A phenylalanine on a loop, lodged between two helices of the starting binder, is the landmark of this site on a PTS EIIB type-5 domain-containing protein from Bacillota. The binder is a three-helix miniprotein of 82 residues. Every structure and outcome described here is a computed prediction, plausible but untested by experiment.

Target sequence: MDQPIVCISPGPRGWGIPLEVSISDKRRKIVCIAGGGIHPVAKRIAELSGGEAVDGFTTIVPDAETACVVVNCGGTLRLGLFPKKGLKTVNINPVSPSGPFAAFIKPGIYVSAVGLAQIQVKKEESP

Starting binder: SAEMERQLAAFEQFLEQQIQFVQDSLAAAAQGQENINEQRAQRLLRGKQRLLRRFRRWLRRSRRRGWRRRLRYFQREAPNID

Modelled complex:
């Protein structure tokens, strides 16, 4: 499948290994739960992936339609819900896995300190 | 407006879903099925329940007024309750 793959790396003092996000016919939503509406990080991921940024506070998006979740949380894991569901979780805040649900957060599902500079389209070129 | 009512219902449902998740996780932890920090989870649960109560009280009072500005206030509070 030749869909753009958006690579989301941890920022300075961030945690995690780069996440890869792509959309499909069913999974197109970039759900933003960062406060203050849809954060620029969520908009950028949607722009590069071809997905749709959605304000998760005012629109309920089924998990099956969710390509990733964007949070701005001093302890992402006050919600632990998204990593436990296997939803890739992008935190604007630099927090490492912590809080009451830290056990659900593993490398490859969560990345922190994400700003615009950390969001790139992955190019797979073969010689 | 219908759009405003939909957004308010969605936000209430969002808060209810977070409360349910924490309650389910605490129940699973009590059964030895999940490894969580139970004391912190209880504190988080109480904070979320408090926010939901404040939101419902605000809804009752604000049906005829500029709730859009007030809704943004609750949206900012939800990420910050630990």
């Amino acid at each position: 499948m030749d869909q753009p793959i958006v690579c989301i790396s941890p920022g300075p003092r961030g945690w995690g290994i780069p996440l890869e996000v792509s959309i499909s016919d069913k999974r197109r939503k970039i759900v933003c739960i960062a406060g203050g509406g849809i954060h620029p990080v969520a908009k950028r991921i949607a722009e590069l992936s071809g997905g749709e940024a959605v304000d998760g506070f005012t629109t309920i998006v089924p998990d099956a339609e969710t390509a990733c979740v964007v949070v701005n949380c001093g302890g992402t894991l006050r919600l632990g819900l998204f990593p436990k569901k296997g939803l890739k979780t992008v935190n604007i805040n630099p927090v490492s896995p912590s809080g009451p649900f830290a056990a659900f957060i593993k490398p490859g599902i969560y990345v922190s300190a994400v700003g615009l500079a950390q969001i790139q389209v992955k190019k797979e070129e073969s010689p | 407006s219908a759009e405003m009512e939909r957004q308010l219902a969605a936000f209430e449902q969002f808060l209810e879903q977070q409360i349910q998740f924490v309650q389910d996780s605490l129940a699973a932890a009590a059964q030895g099925q999940e490894n969580i920090n139970e004391q912190r989870a209880q504190r988080l649960l109480r904070g979320k329940q408090r926010l939901l109560r404040r939101f419902r009280r605000w809804l009752r009072r604000s049906r005829r007024r500029g709730w859009r500005r007030r809704l943004r206030y609750f949206q900012r509070e939800a990420p910050n309750i630990d």

That phenylalanine is target F57, met by binder helices 1 and 3. Nearby, a target helix presents R78, L81 and K84, and another target loop offers P100 and F101. Each candidate applies edits to the incumbent, the best binder so far.

The first candidate is Q17F+Q18N+I81G. Binder Q17 grazes target I60, Q18 has no stable partner, and the I81 backbone hydrogen-bonds to target R78. Predicted affinity decreases sharply. N18 finds target L77, but F17 and G81 hold nothing, and binder R6 loses its bond to target T58. A flexible glycine may loosen the binder's tail, though the edits cannot be judged separately.

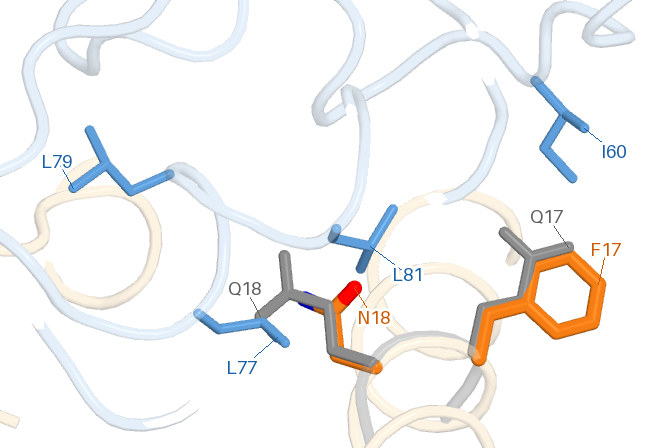
Q18N and Q17F near target I60, L77 and L81, with old side chains gray, new ones orange and target residues blue. Here and below, any dashes link polar atoms that lie close in one sampled model; some don't hold up in repeat predictions, and the text doesn't count them.

I36A shortens a binder loop residue resting on target F101 and F104. The candidate underperforms in silico. Alanine reaches only F101, and neighboring binder N37 stops packing against target P100, so the larger side chain probably helps seat this loop.

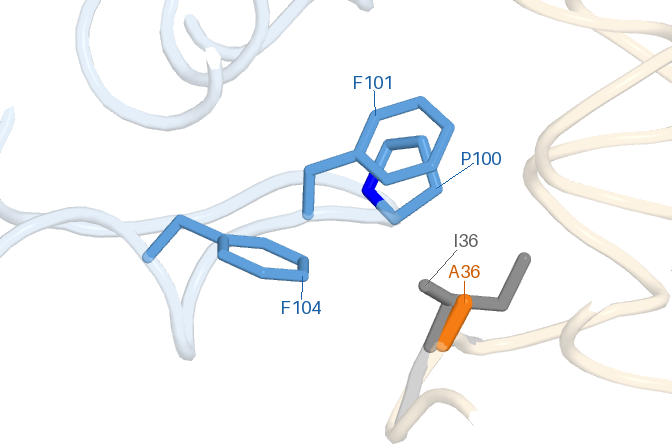
I36A beside target P100, F101 and F104.

In helix 2, A41I enlarges a residue that just brushes target P100. This is predicted to diminish binding. Isoleucine meets target P100 and F101, but binder I36 leaves F101 and F104, and binder N37 loses its backbone bond to P100. The added bulk seems to displace the binder loop.

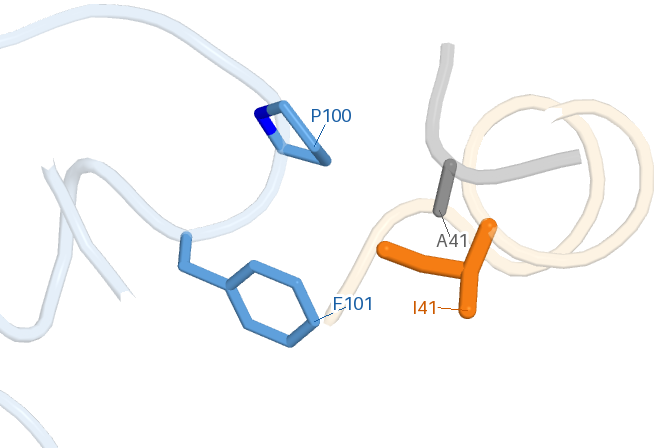
A41I with target P100 and F101.

N37R replaces that asparagine, which lies against target P100 and bonds to it backbone to backbone. Predicted affinity falls steeply, and the model cannot place the binder with confidence, leaving no contacts to explain why.

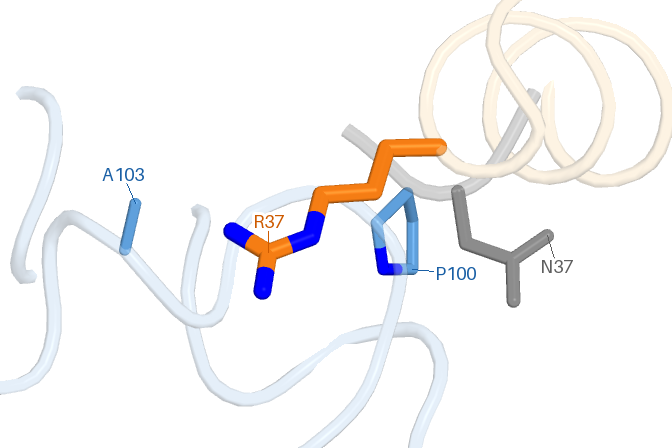
N37R near target P100 and A103.

D82E lengthens the binder's last residue, which skims target G75. Predicted affinity is essentially unchanged, and the starting design remains the incumbent. Glutamate lies along target C73, T76, L77 and R78, adding hydrogen bonds and a salt bridge to R78. The cost of ordering a chain end may offset these gains.

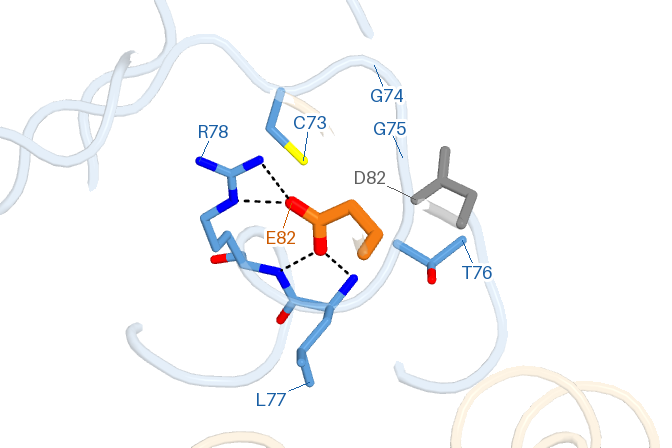
D82E along target residues C73 to R78.

N35P alters a binder loop residue in glancing contact with target A103. It outperforms the incumbent in silico and is carried forward. Proline settles against A103, although binder I36 lets go of target F104. Its ring restricts the backbone, which may hold the loop in a suitable shape.

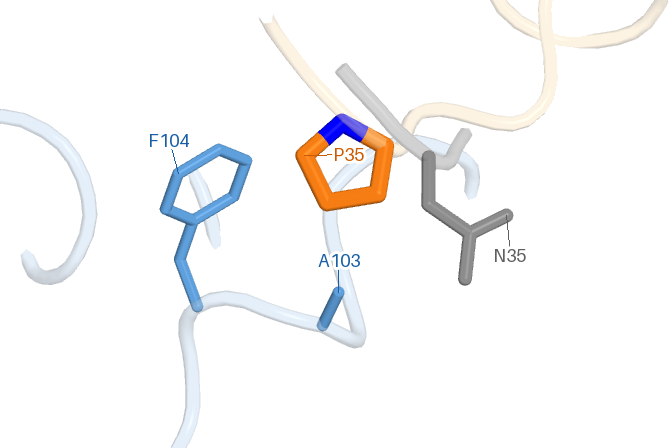
N35P beside target A103 and F104.

The next candidate is Q7W+R76A+A78E. Binder Q7 leans on target T58, while R76 and A78 lightly touch target G36 and R78, respectively. The combination is predicted to diminish binding greatly. No reliable arrangement of the complex emerges, so neither a contact nor a single edit can be blamed.

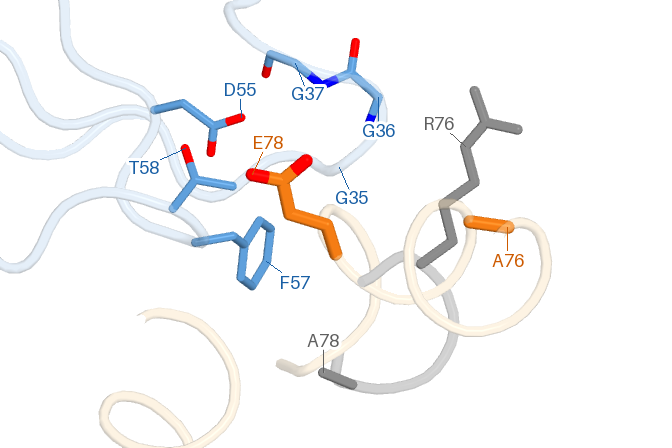
A78E and R76A laid onto the incumbent's pose, near target G36, D55, F57 and T58.

A10L enlarges a helix 1 alanine that sits against target T58. It underperforms badly in silico, and the binder's position becomes uncertain. Possibly the helix runs too close to the target here to admit leucine.

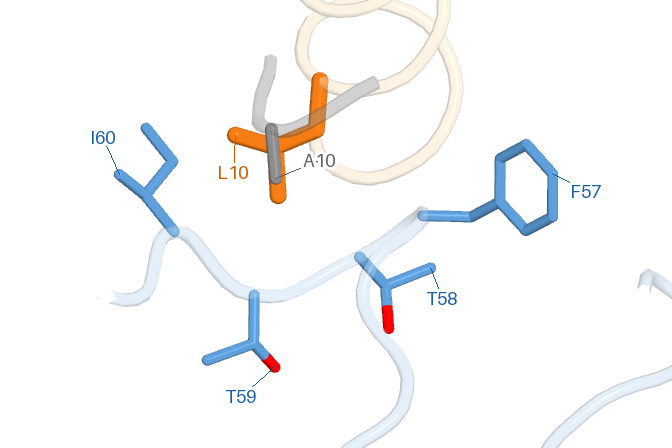
A10L facing target F57, T58, T59 and I60.

P79L changes a helix 3 proline that contacts target R78 and hydrogen-bonds to it through the backbone. Predicted affinity increases markedly, and the edit joins N35P in the incumbent. Leucine reaches target I33, A34 and F57, probably burying nonpolar surface that the compact proline leaves uncovered.

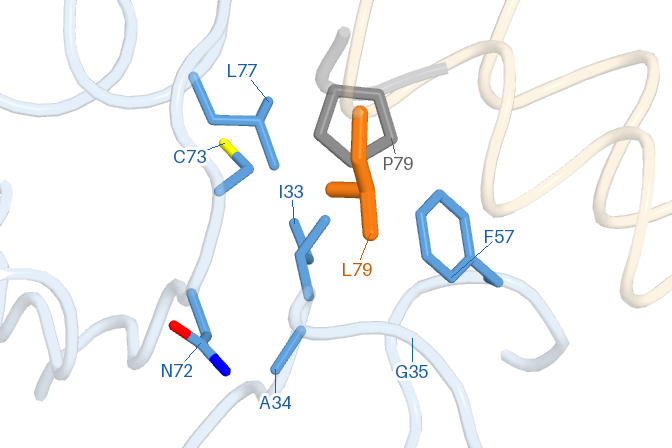
P79L among target I33, A34, F57 and N72.

K48I+A78W+D82Q edits three binder residues in marginal contact with target L81, F57 and T76, respectively. The set is predicted to boost binding, and all three edits are kept. W78 spans target F57, R78 and L81, with a backbone bond to R78; Q82 meets target G75; I48 has no lasting contact. Binder Q18 and I81 gain hydrogen bonds to target K85 and R78, respectively, while binder L79 gives up F57. The broad tryptophan ring is a plausible contributor, but no candidate tests it alone.

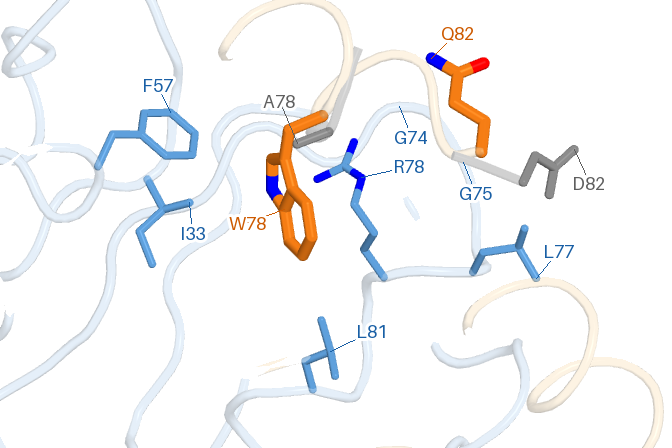
D82Q and A78W with target F57, G75, R78 and L81.

R43F puts a ring where a helix 2 arginine lies against target L77. The candidate matches the incumbent in silico and is not adopted. Phenylalanine touches the same leucine, suggesting that arginine's hydrocarbon stem already supplies the useful contact.

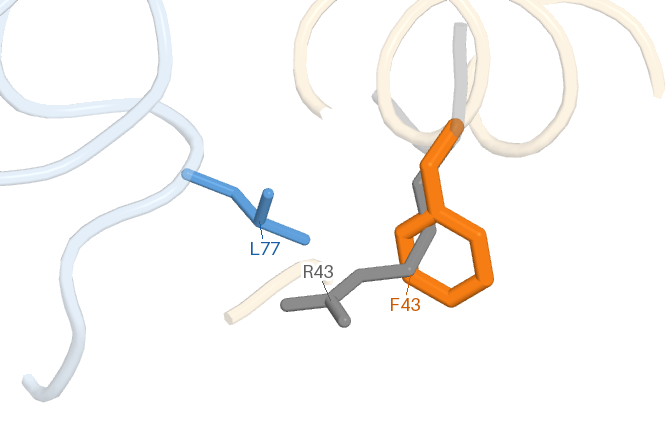
R43F next to target L77.

In R40L+Q75F+Q82M, the original R40 hydrogen-bonds to target S98 and covers G99 and P100, Q75 touches target F57, and Q82 touches target G75. Predicted affinity holds about level, so the incumbent stays. L40 trades the S98 bond for contact with target L77, F75 adds target G35 and G36, and M82 forms backbone bonds with target T76 and L77. Gains and losses may cancel, or each may matter little.

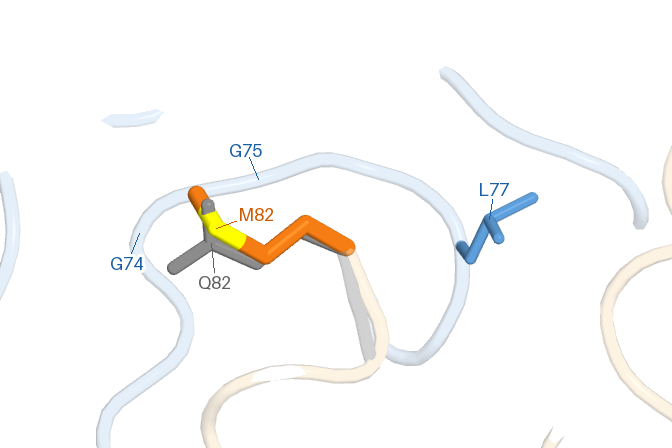
Q82M beside target G74, G75 and L77.

A10R+N37Q+L44M changes the binder alanine on target T58, the asparagine on target P100, and a leucine nestled among target L77, L81 and F101. A large decrease in predicted affinity follows. R10 and Q37 keep their partners, but M44 misses L81, and hydrogen bonds vanish between binder F11 and target F57 and between binder Q18 and target K85. Bulk at position 10 may shift helix 1, in keeping with A10L, though the other edits could share responsibility.

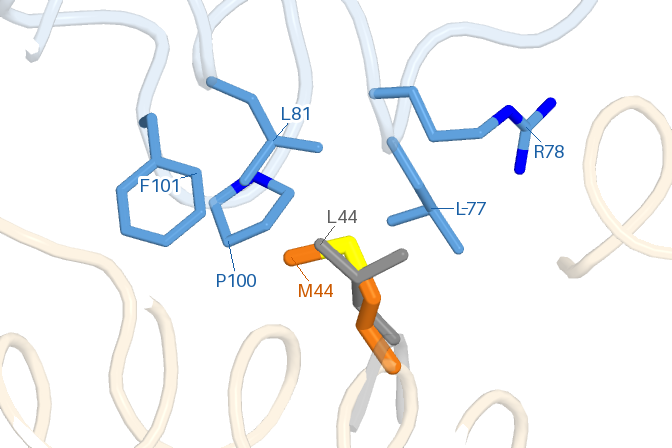
L44M among target L77, R78, L81, P100 and F101.

N37L makes the binder residue against target P100 nonpolar. Binding is predicted to stay much the same, and asparagine is retained. Leucine preserves both the packing and the backbone bond. The side-chain amide thus appears dispensable, although N37R shows that not every replacement is tolerated.

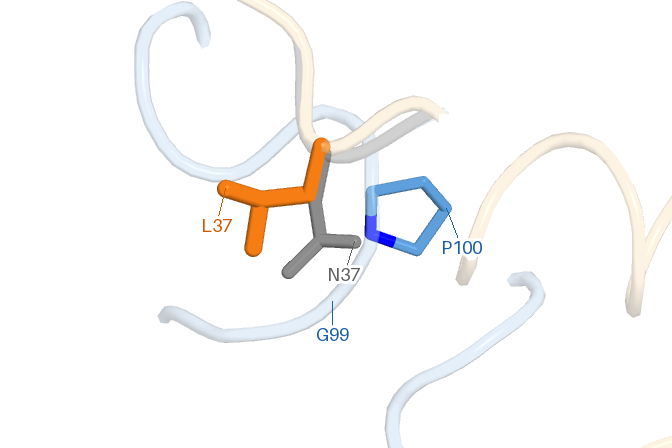
N37L with target G99 and P100.

Q17R revisits the helix 1 glutamine at the fringe of target I60. It performs on a par with the incumbent in silico and is set aside. Arginine bonds to the backbone of target V61 and forms a salt bridge with target D63. At the rim of an interface, such pairs probably do little more than replace bonds to water.

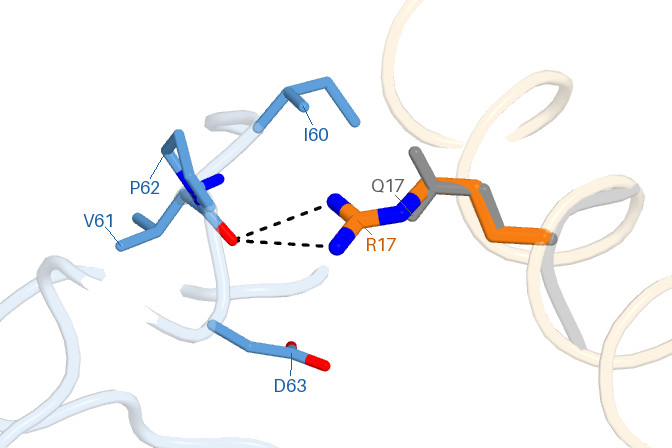
Q17R near target I60, V61, P62 and D63.

I81Q edits the binder tail where isoleucine rests against target R78 and its backbone accepts a hydrogen bond from it. Predicted affinity decreases. Glutamine still touches and bonds to R78, but no longer through the backbone, and binder Q18, S25 and L44 lose contacts along the target helix. Isoleucine may help position the tail's backbone, a reading consistent with the candidate containing I81G.

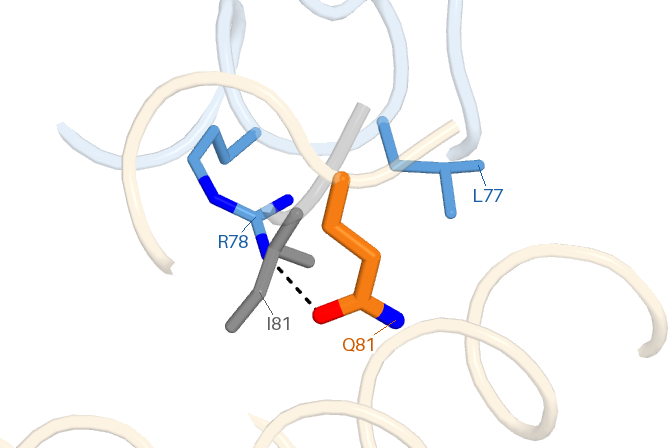
I81Q beside target L77 and R78.

L44F enlarges the helix 2 leucine lying among target L77, L81 and F101. The edit is predicted to diminish binding. The ring keeps those partners and adds target R78, but binder I81 loses its hold on that arginine altogether. Phenylalanine seems to compete with the tail for it.

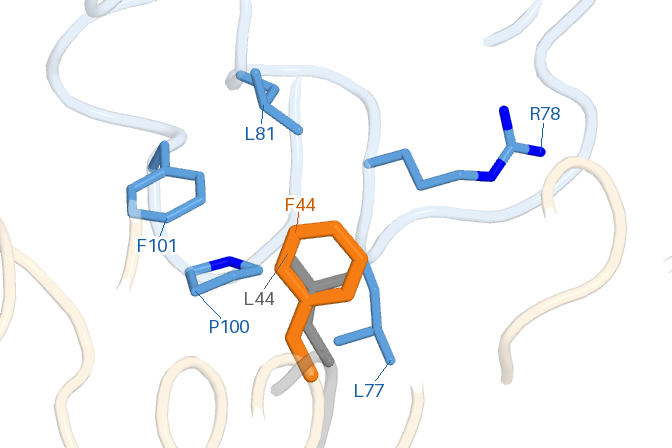
L44F among target L77, R78, L81 and F101.

L79I swaps isomers at a binder position that now contacts target A34 and N72, with a backbone bond to target R78. There is no appreciable change in predicted affinity, and leucine stays. Isoleucine reproduces these contacts, so nonpolar bulk probably counts for more here than branching.

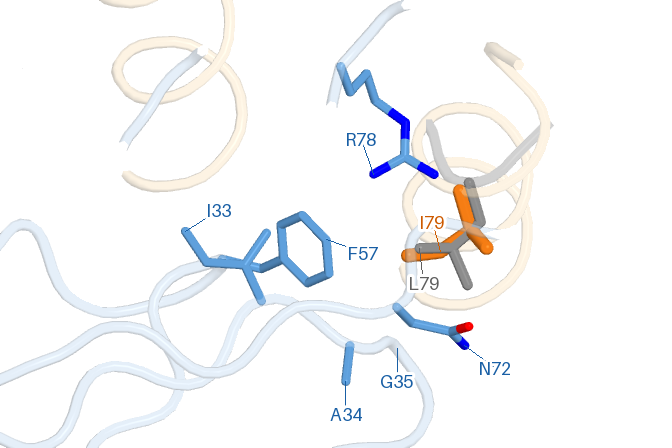
L79I with target I33, A34, N72 and R78.

V22F expands a helix 1 valine that abuts target F101. In silico, the candidate underperforms. The new ring still meets F101, but binder Q18 loses its bond to target K85, and binder S25 and R43 no longer pack against target K84 and L77. The larger residue likely nudges the helices out of place.

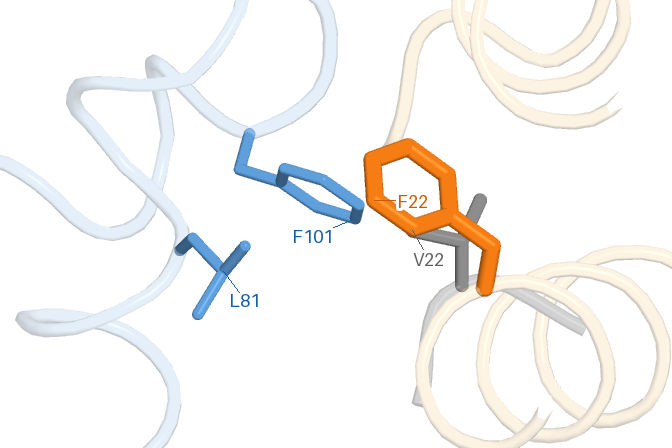
V22F near target L81 and F101.

The best design overall is N35P+K48I+A78W+P79L+D82Q, which far outperforms the start in silico and has a confidently modelled interface.

Final binder: SAEMERQLAAFEQFLEQQIQFVQDSLAAAAQGQEPINEQRAQRLLRGIQRLLRRFRRWLRRSRRRGWRRRLRYFQREWLNIQ

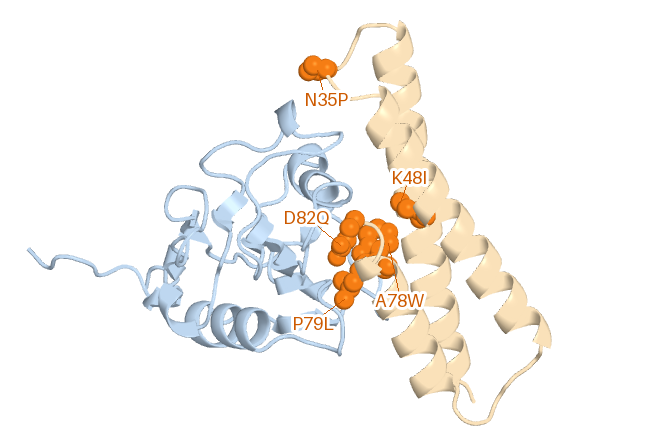
The final complex, with the target pale blue, the binder pale orange and side chains that differ from the start as orange spheres.

The predictions favor a binder that covers the nonpolar surface around target F57, I33 and A34 while offering backbone hydrogen bonds to target R78. Binder F11 and F14 line one side of this patch. On the other, the model prefers leucine or isoleucine at position 79 and isoleucine at 81, with tryptophan at 78 supported only as part of a combination. Toward target P100, F101 and A103, it favors proline at binder position 35, isoleucine at 36, and an asparagine or leucine at 37 that preserves the backbone bond. Leucine at 44 suits the space between target L77, L81 and F101.

The predictions disfavor added bulk at binder positions 10, 22, 41 and 44, arginine at 37, and a trimmed side chain at 36. Extra salt bridges from positions 17 and 82 bring no evident gain, and new contacts tend to be a poor trade when they dislodge the binder's backbone bonds to target F57, R78 or P100.